# Designing a minibinder for a DUF86 protein

The target is a bacterial DUF86 domain-containing protein. Its binding site lies mainly on helical stretches near the two ends of its chain, where nonpolar side chains are bordered by charged ones.

Target sequence: MTVPLILLKKLAMLREHAARVRRRRPPAQATFEADIDVQDALALSFLVAVQEANDIAMHIAADEGWGLPGSYAEAFEILARNSVITVDHARELGGVASVRNRIAHGYASLDPGRLWIELPAGLDALERFVEAIARLADRASGA

Starting binder, a helical design of 72 residues: SDEEIRAAIAEIREYLREVRRRLGGDLFIAEIIEILNQVASFLEKALDDGDEIMTRALASGLAELVRQLKEQ

Predicted complex (target, then binder):
């Protein structure tokens, strides 16, 4: 697989936005729930990170000819079927896509307590996705 | 090593300045140079952060893309 320039940029953007969420997360849930500015900042960074991860997955699936995903979750499932990530990892990323959808389509009614609880697992899944894609990209470039 | 990668980044940035001087009037070439410089900046950040996985991916990818650019 050849790694195009735009894919490297998207991977770096994914890593940066996931890191922003982790750095800006306050130490206490009560602090997060009381501060709409922190809520907005973390939600936006998480949304961008998920979008970059999905764009990467869709690009790889299309470039390899593995199928045409009809959803964010399906893109990750296609990568799992082709051993880029595990089946369990794809399931975790499907949950991440669900959180992203709630942010994108229902933010005004989003429960900040629920977001607080869901973000750590979501970040873990995204960071492991970065590692999987970085190793794939390094192997493709180093040949 | 980190020092070798930083030296390679400096060489790549100098090469990109030369390409911009000769071919920068072409908007497509200018766009490619801009994105390559952004990737180089992300690589510098990965080095500063001790992010070994990103460093390896970005260094390998950037070097390969610059090599391809030189062959055109």

All structures and binding changes here are computed, not measured in the lab. Each variant is made from the best design so far, called the reference, and compared with it. Substitutions are always in the binder.

## Helices 2 and 3 and their connecting loop

Following A57F and E71A, how does the binder compare with the reference?

Prediction: It binds far worse. In the starting design, Ala57 on helix 3 rests against target Ala134, while Glu71 has no lasting target contact. The variant cannot be placed reliably on the target, and neither substitution can be blamed alone.

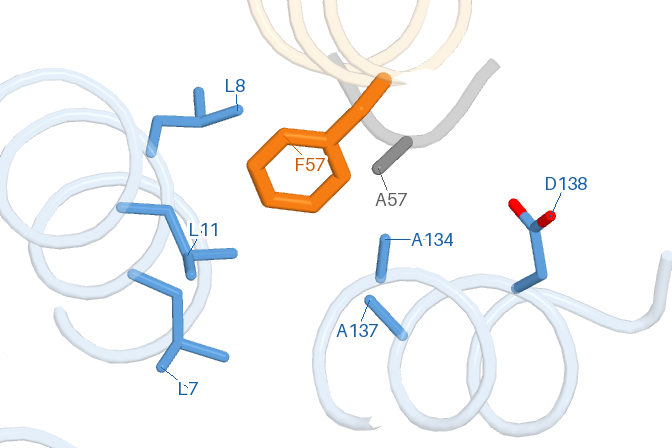
A57F near target Leu8, Leu11 and Ala134, with the old side chain gray, the new one orange and target residues blue. In every panel, a dashed line is a polar contact in that particular model; the text goes by what most predictions agree on, which may be fewer bonds.

Assume L36H is introduced. Is binding expected to drop?

Prediction: Yes, it drops. Leu36 on helix 2 packs against target Leu5, which histidine only grazes. The more polar ring probably covers this leucine less well.

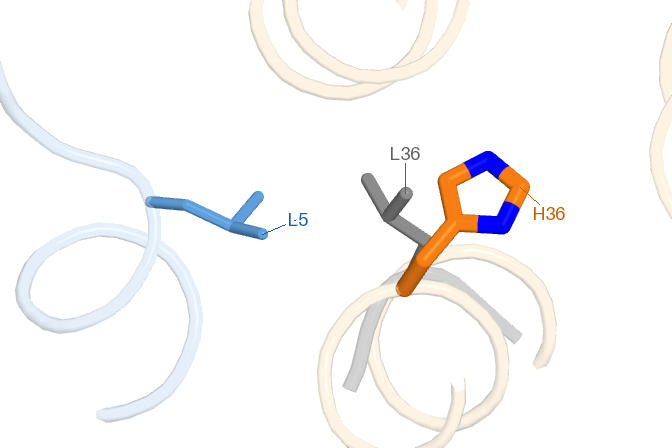
L36H beside target Leu5.

Does D51E give the target a stronger partner than the reference?

Prediction: No, a much weaker one. Asp51, in the binder's loop, forms a salt bridge with target Arg15. Glutamate keeps the charge, yet no dependable binding arrangement emerges, suggesting that its extra methylene group suits the loop's geometry poorly.

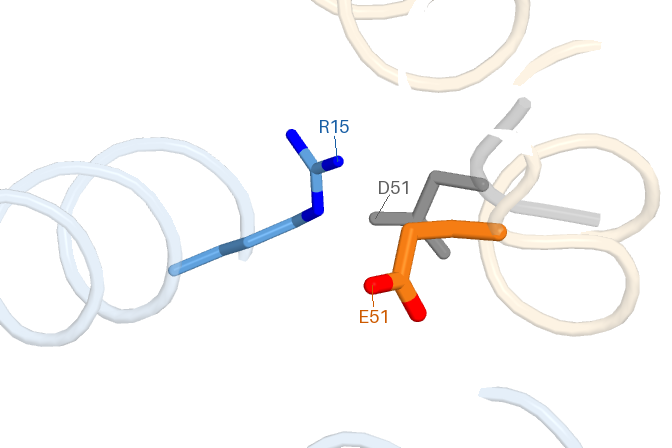
D51E beside target Arg15.

Would the A57S variant bind more weakly than the reference, or more strongly?

Prediction: Far more weakly, most likely. Ala57 makes a nonpolar contact with target Ala134, and with serine the binder's placement becomes uncertain. Burying a hydroxyl without a hydrogen-bond partner may be the cost.

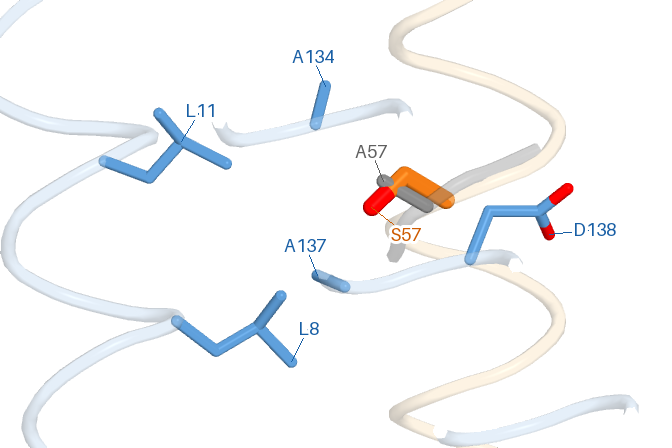
A57S among target Leu8, Leu11, Ala134 and Ala137.

With F42Q and I53R, how does binding compare with the reference?

Prediction: It is far worse. Phe42 on helix 2 covers target Ala12 and Met13, and Ile53 on helix 3 leans on target Glu131. The variant has no clear docking position. Both substitutions replace nonpolar side chains with polar ones, so either could be responsible.

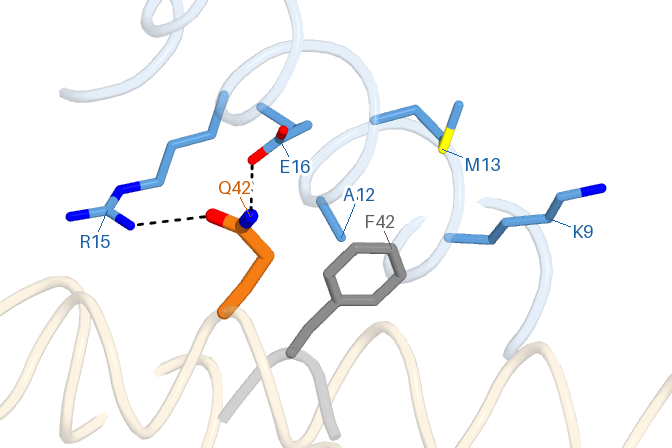
F42Q near target Ala12, Met13 and Glu16.

Suppose L58F is introduced. Should binding fall?

Prediction: Yes, steeply. Leu58 on helix 3 sits against target Leu8, and the variant yields no trustworthy complex. Phenylalanine is also hydrophobic, so the likely problem is fitting its larger, rigid ring.

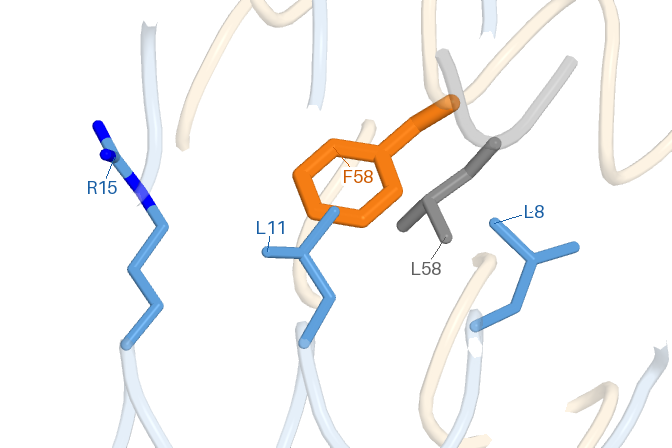
L58F near target Leu8, Leu11 and Arg15.

Do I53E and A57S make the binder a stronger partner?

Prediction: No, a far weaker one. The reference sets Ile53 against target Glu131 and Ala57 against target Ala134, while the variant's position is unresolved. A57S is already damaging alone, so any repulsion between the new glutamate and Glu131 remains conjecture.

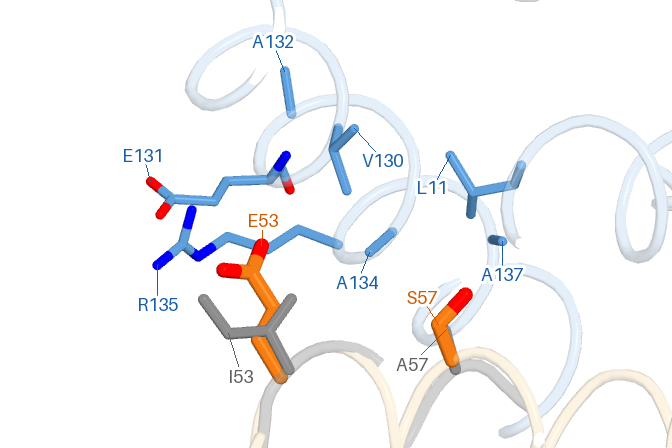
A57S and I53E, overlaid on the reference pose, near target Glu131 and Ala134.

## Helix 2 and accompanying positions

Would a variant with Q38A and F42E bind more weakly or more strongly?

Prediction: Much more weakly, most likely. Gln38 hydrogen-bonds to target Lys9, which an alanine side chain cannot do. Glutamate also brings charge to where Phe42 meets target Ala12 and Met13. No convincing complex forms, and the two effects cannot be separated.

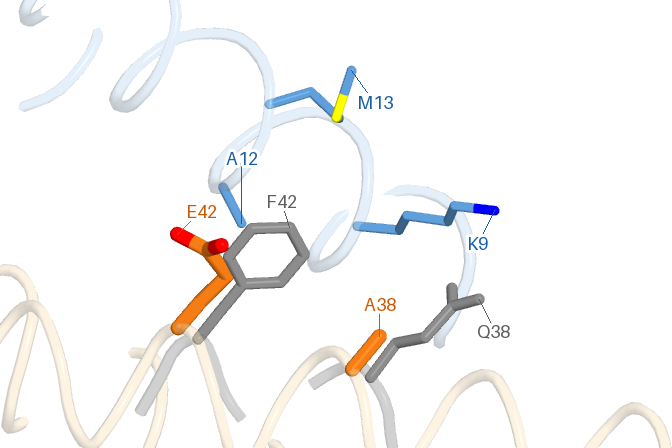
F42E and Q38A near target Lys9, Ala12 and Met13.

Following F42R and D51R, how does the binder fare against the reference?

Prediction: It binds far worse. The ring covering target Ala12 and Met13 is gone, as is the acid paired with target Arg15. Lost packing and repulsion between arginines are both plausible, though the modelled placement is too uncertain to tell.

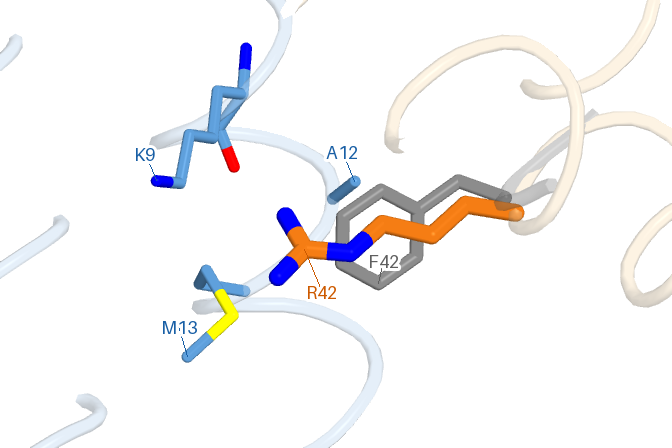
F42R, overlaid on the reference pose, near target Lys9, Ala12 and Met13.

Assume L36M and G61Q are introduced. Is binding expected to drop?

Prediction: Yes, sharply. Leu36 contacts target Leu5, while Gly61 on helix 3 just brushes target Leu8 and Ser141. The variant finds no settled position. Glutamine may crowd the space that glycine leaves open, but methionine could also contribute.

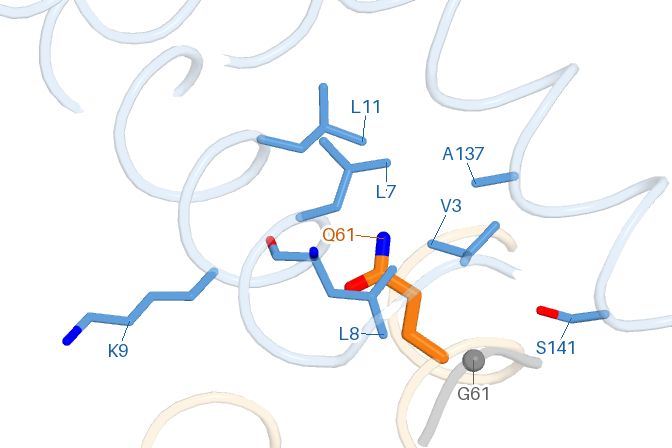
G61Q, overlaid on the reference pose, near target Leu8, Ala137 and Ser141.

Does the target gain a stronger partner from F42E with A63S?

Prediction: No, a much weaker one. Ala63 has no consistent target contact, whereas Phe42 lies on target Ala12 and Met13. As with the earlier replacements of Phe42, docking becomes unreliable. This points toward the ring, although none of these variants isolates it.

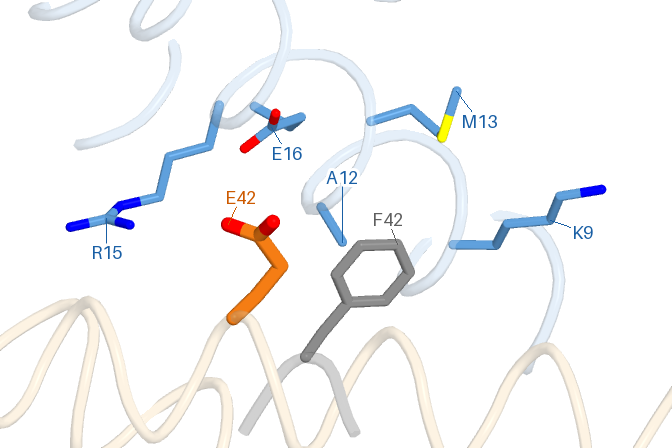
F42E near target Ala12, Met13 and Glu16.

## Around target Lys9 and Ala134

Would Q38E with S60T weaken binding or strengthen it?

Prediction: Probably neither; binding is roughly equal. Glu38 replaces the hydrogen bond to target Lys9 with a salt bridge and packing. Thr60 keeps serine's hydrogen bond to target Asp138 and adds contact with target Ser141. The additions bring no clear gain, so the starting design remains the reference.

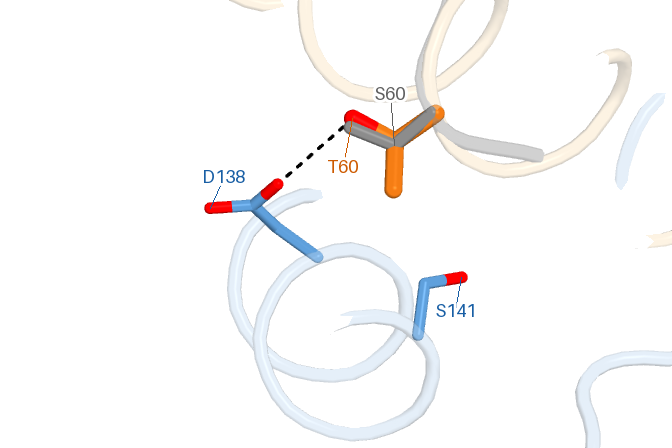
S60T beside target Asp138 and Ser141.

Following Q38E and A57F, how does the binder compare with the reference?

Prediction: It binds better, and this variant becomes the reference. Glu38 again trades a hydrogen bond for a salt bridge with target Lys9. Where Ala57 meets target Ala134, Phe57 also reaches Val3, Leu8, Leu11 and Ala137. Binder Arg56 loses its packing against target Asp138, and Ser60 its hydrogen bond to that residue.

Filling the nonpolar patch plausibly outweighs those losses. Yet A57F fares badly alongside E71A, so its partner substitution seems to matter, for reasons the contacts do not reveal.

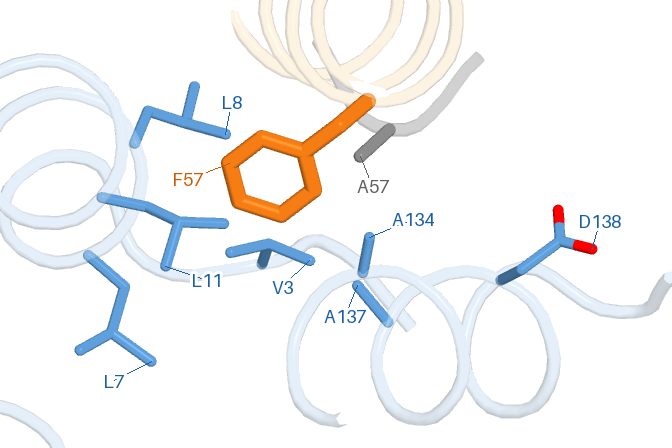
A57F among target Val3, Leu8, Leu11, Ala134 and Ala137.

Suppose L36K and F57I are introduced. Should binding fall?

Prediction: Yes, greatly. Lysine puts a charge where Leu36 meets target Leu5, and isoleucine lacks the reach of Phe57 across the patch around target Leu8 and Ala134. Either could explain why no credible complex appears.

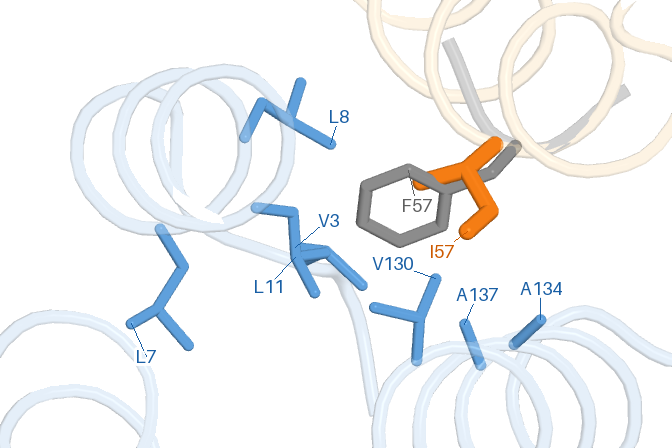
F57I among target Val3, Leu8, Leu11, Ala134 and Ala137.

Do I32T and I53V give the target a stronger partner than the reference?

Prediction: Yes, a stronger one, and both substitutions are carried forward. Thr32 on helix 2 only skims target Leu5, as isoleucine does. Ile53 packs against target Glu131, whereas the smaller Val53 lightly touches target Arg15 and Ala134. These contacts do not explain the gain.

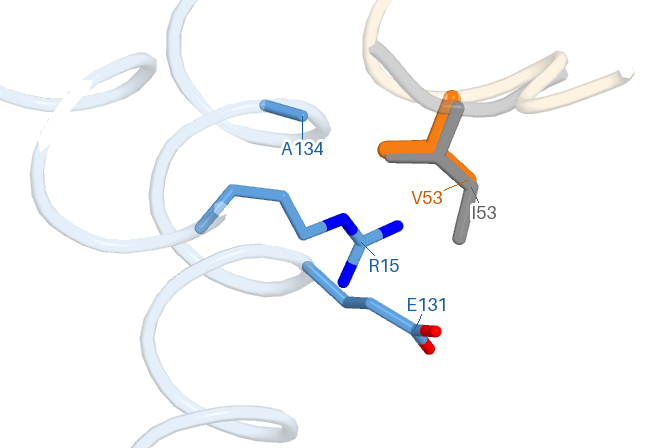
I53V near target Arg15, Glu131 and Ala134.

## The target's N-terminal region

Would the L65Q variant bind more weakly than the reference, or more strongly?

Prediction: More strongly, most likely, making it the new reference. Leu65 on helix 3 rests on target Leu5. Glutamine keeps that contact and adds a hydrogen bond to the backbone of target Val3. Loops often leave backbone groups available for bonding, and anchoring one probably explains the benefit.

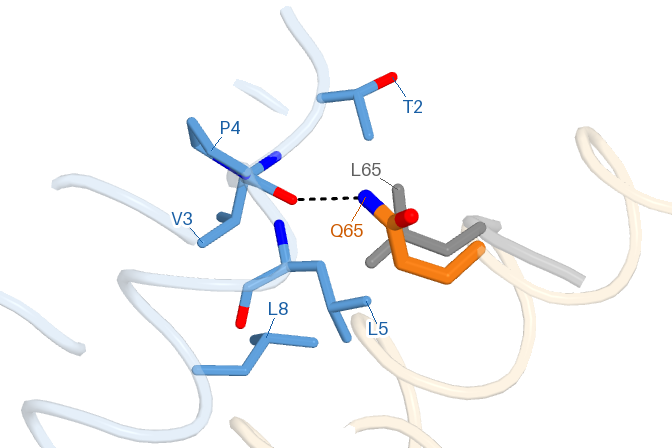
L65Q beside target Thr2, Val3, Pro4 and Leu5.

With V39E and V53K, how does binding compare with the reference?

Prediction: It is far worse. In the current reference, Val39 on helix 2 nestles against target Leu8 and Lys9, and Val53 now rests on target Glu131. The new charges look complementary to Lys9 and Glu131, yet the variant cannot be docked reliably. Burying charge near Leu8 may cost more than pairing returns, though V53K could share the blame.

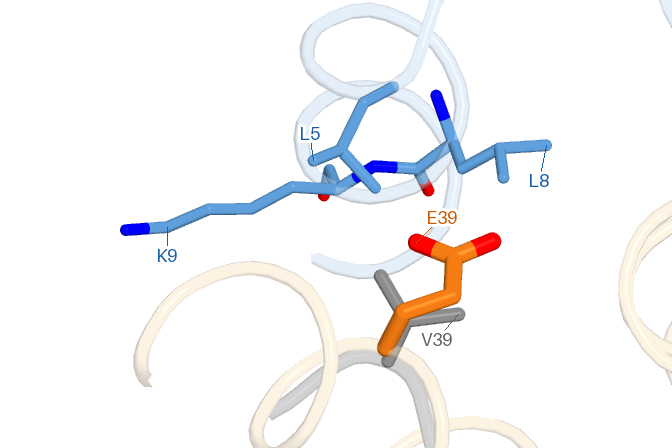
V39E, overlaid on the reference pose, near target Leu5, Leu8 and Lys9.

Assume V39F and M54L are introduced. Is binding expected to drop?

Prediction: Yes, by a wide margin. Val39 fits against target Leu8 and Lys9, while Met54 on helix 3 spans target Leu11, Ala12 and Arg15. The variant's placement is doubtful. Both substitutions stay nonpolar, suggesting a shape problem: the ring may be too bulky, or leucine may lack methionine's flexible reach.

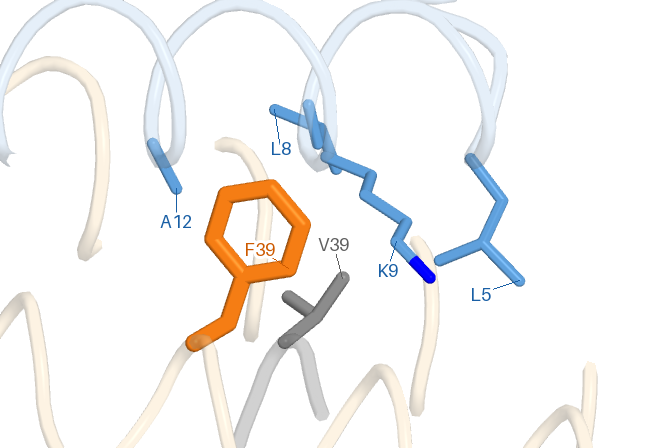
V39F near target Leu5, Leu8, Lys9 and Ala12.

## The whole interface

The best design carries I32T, Q38E, I53V, A57F and L65Q. It is predicted to bind far better than the starting design, with a confidently modelled interface.

Final sequence: SDEEIRAAIAEIREYLREVRRRLGGDLFIAETIEILNEVASFLEKALDDGDEVMTRFLASGLAEQVRQLKEQ

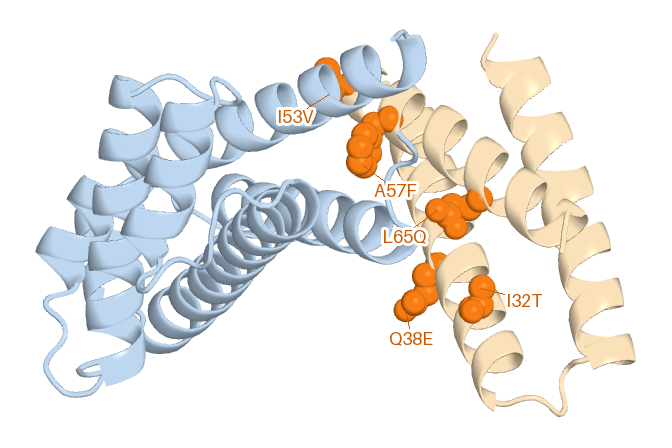
The final complex, with the target pale blue, the binder pale orange and side chains that differ from the start as orange spheres.

The predictions favor a closely fitted nonpolar center. On binder helix 2, Ile35 and Leu36 cover target Leu5, Val39 meets Leu8 and Lys9, and Phe42 covers Ala12 and Met13. On helix 3, Met54 and Leu58 pack into the target surface around Leu8, Leu11 and Ala12. An aromatic ring at binder position 57 bridges both helical stretches, and is favored in combination with Glu38.

Around that center, the favored design pairs charges: binder Glu38, Lys45, Asp51 and Arg56 with target Lys9, Glu16, Arg15 and Asp138, respectively. Polar side chains engage the target's N-terminal loop, with binder Gln65 bonding to the Val3 backbone, Gln68 bonding to Thr2, and Glu64 resting against Thr2. The smaller Thr32 and Val53 are favored as a pair.

Single substitutions in the binder argue against histidine at 36, a longer acid at 51, serine at 57 and phenylalanine at 58. Paired substitutions suggest, less directly, keeping Phe42, Met54 and Gly61, and avoiding charge at 36, 39 and 53 or extra bulk at 39. Even where charge or hydrophobicity is conserved, the predictions favor side chains whose length and shape fit the site.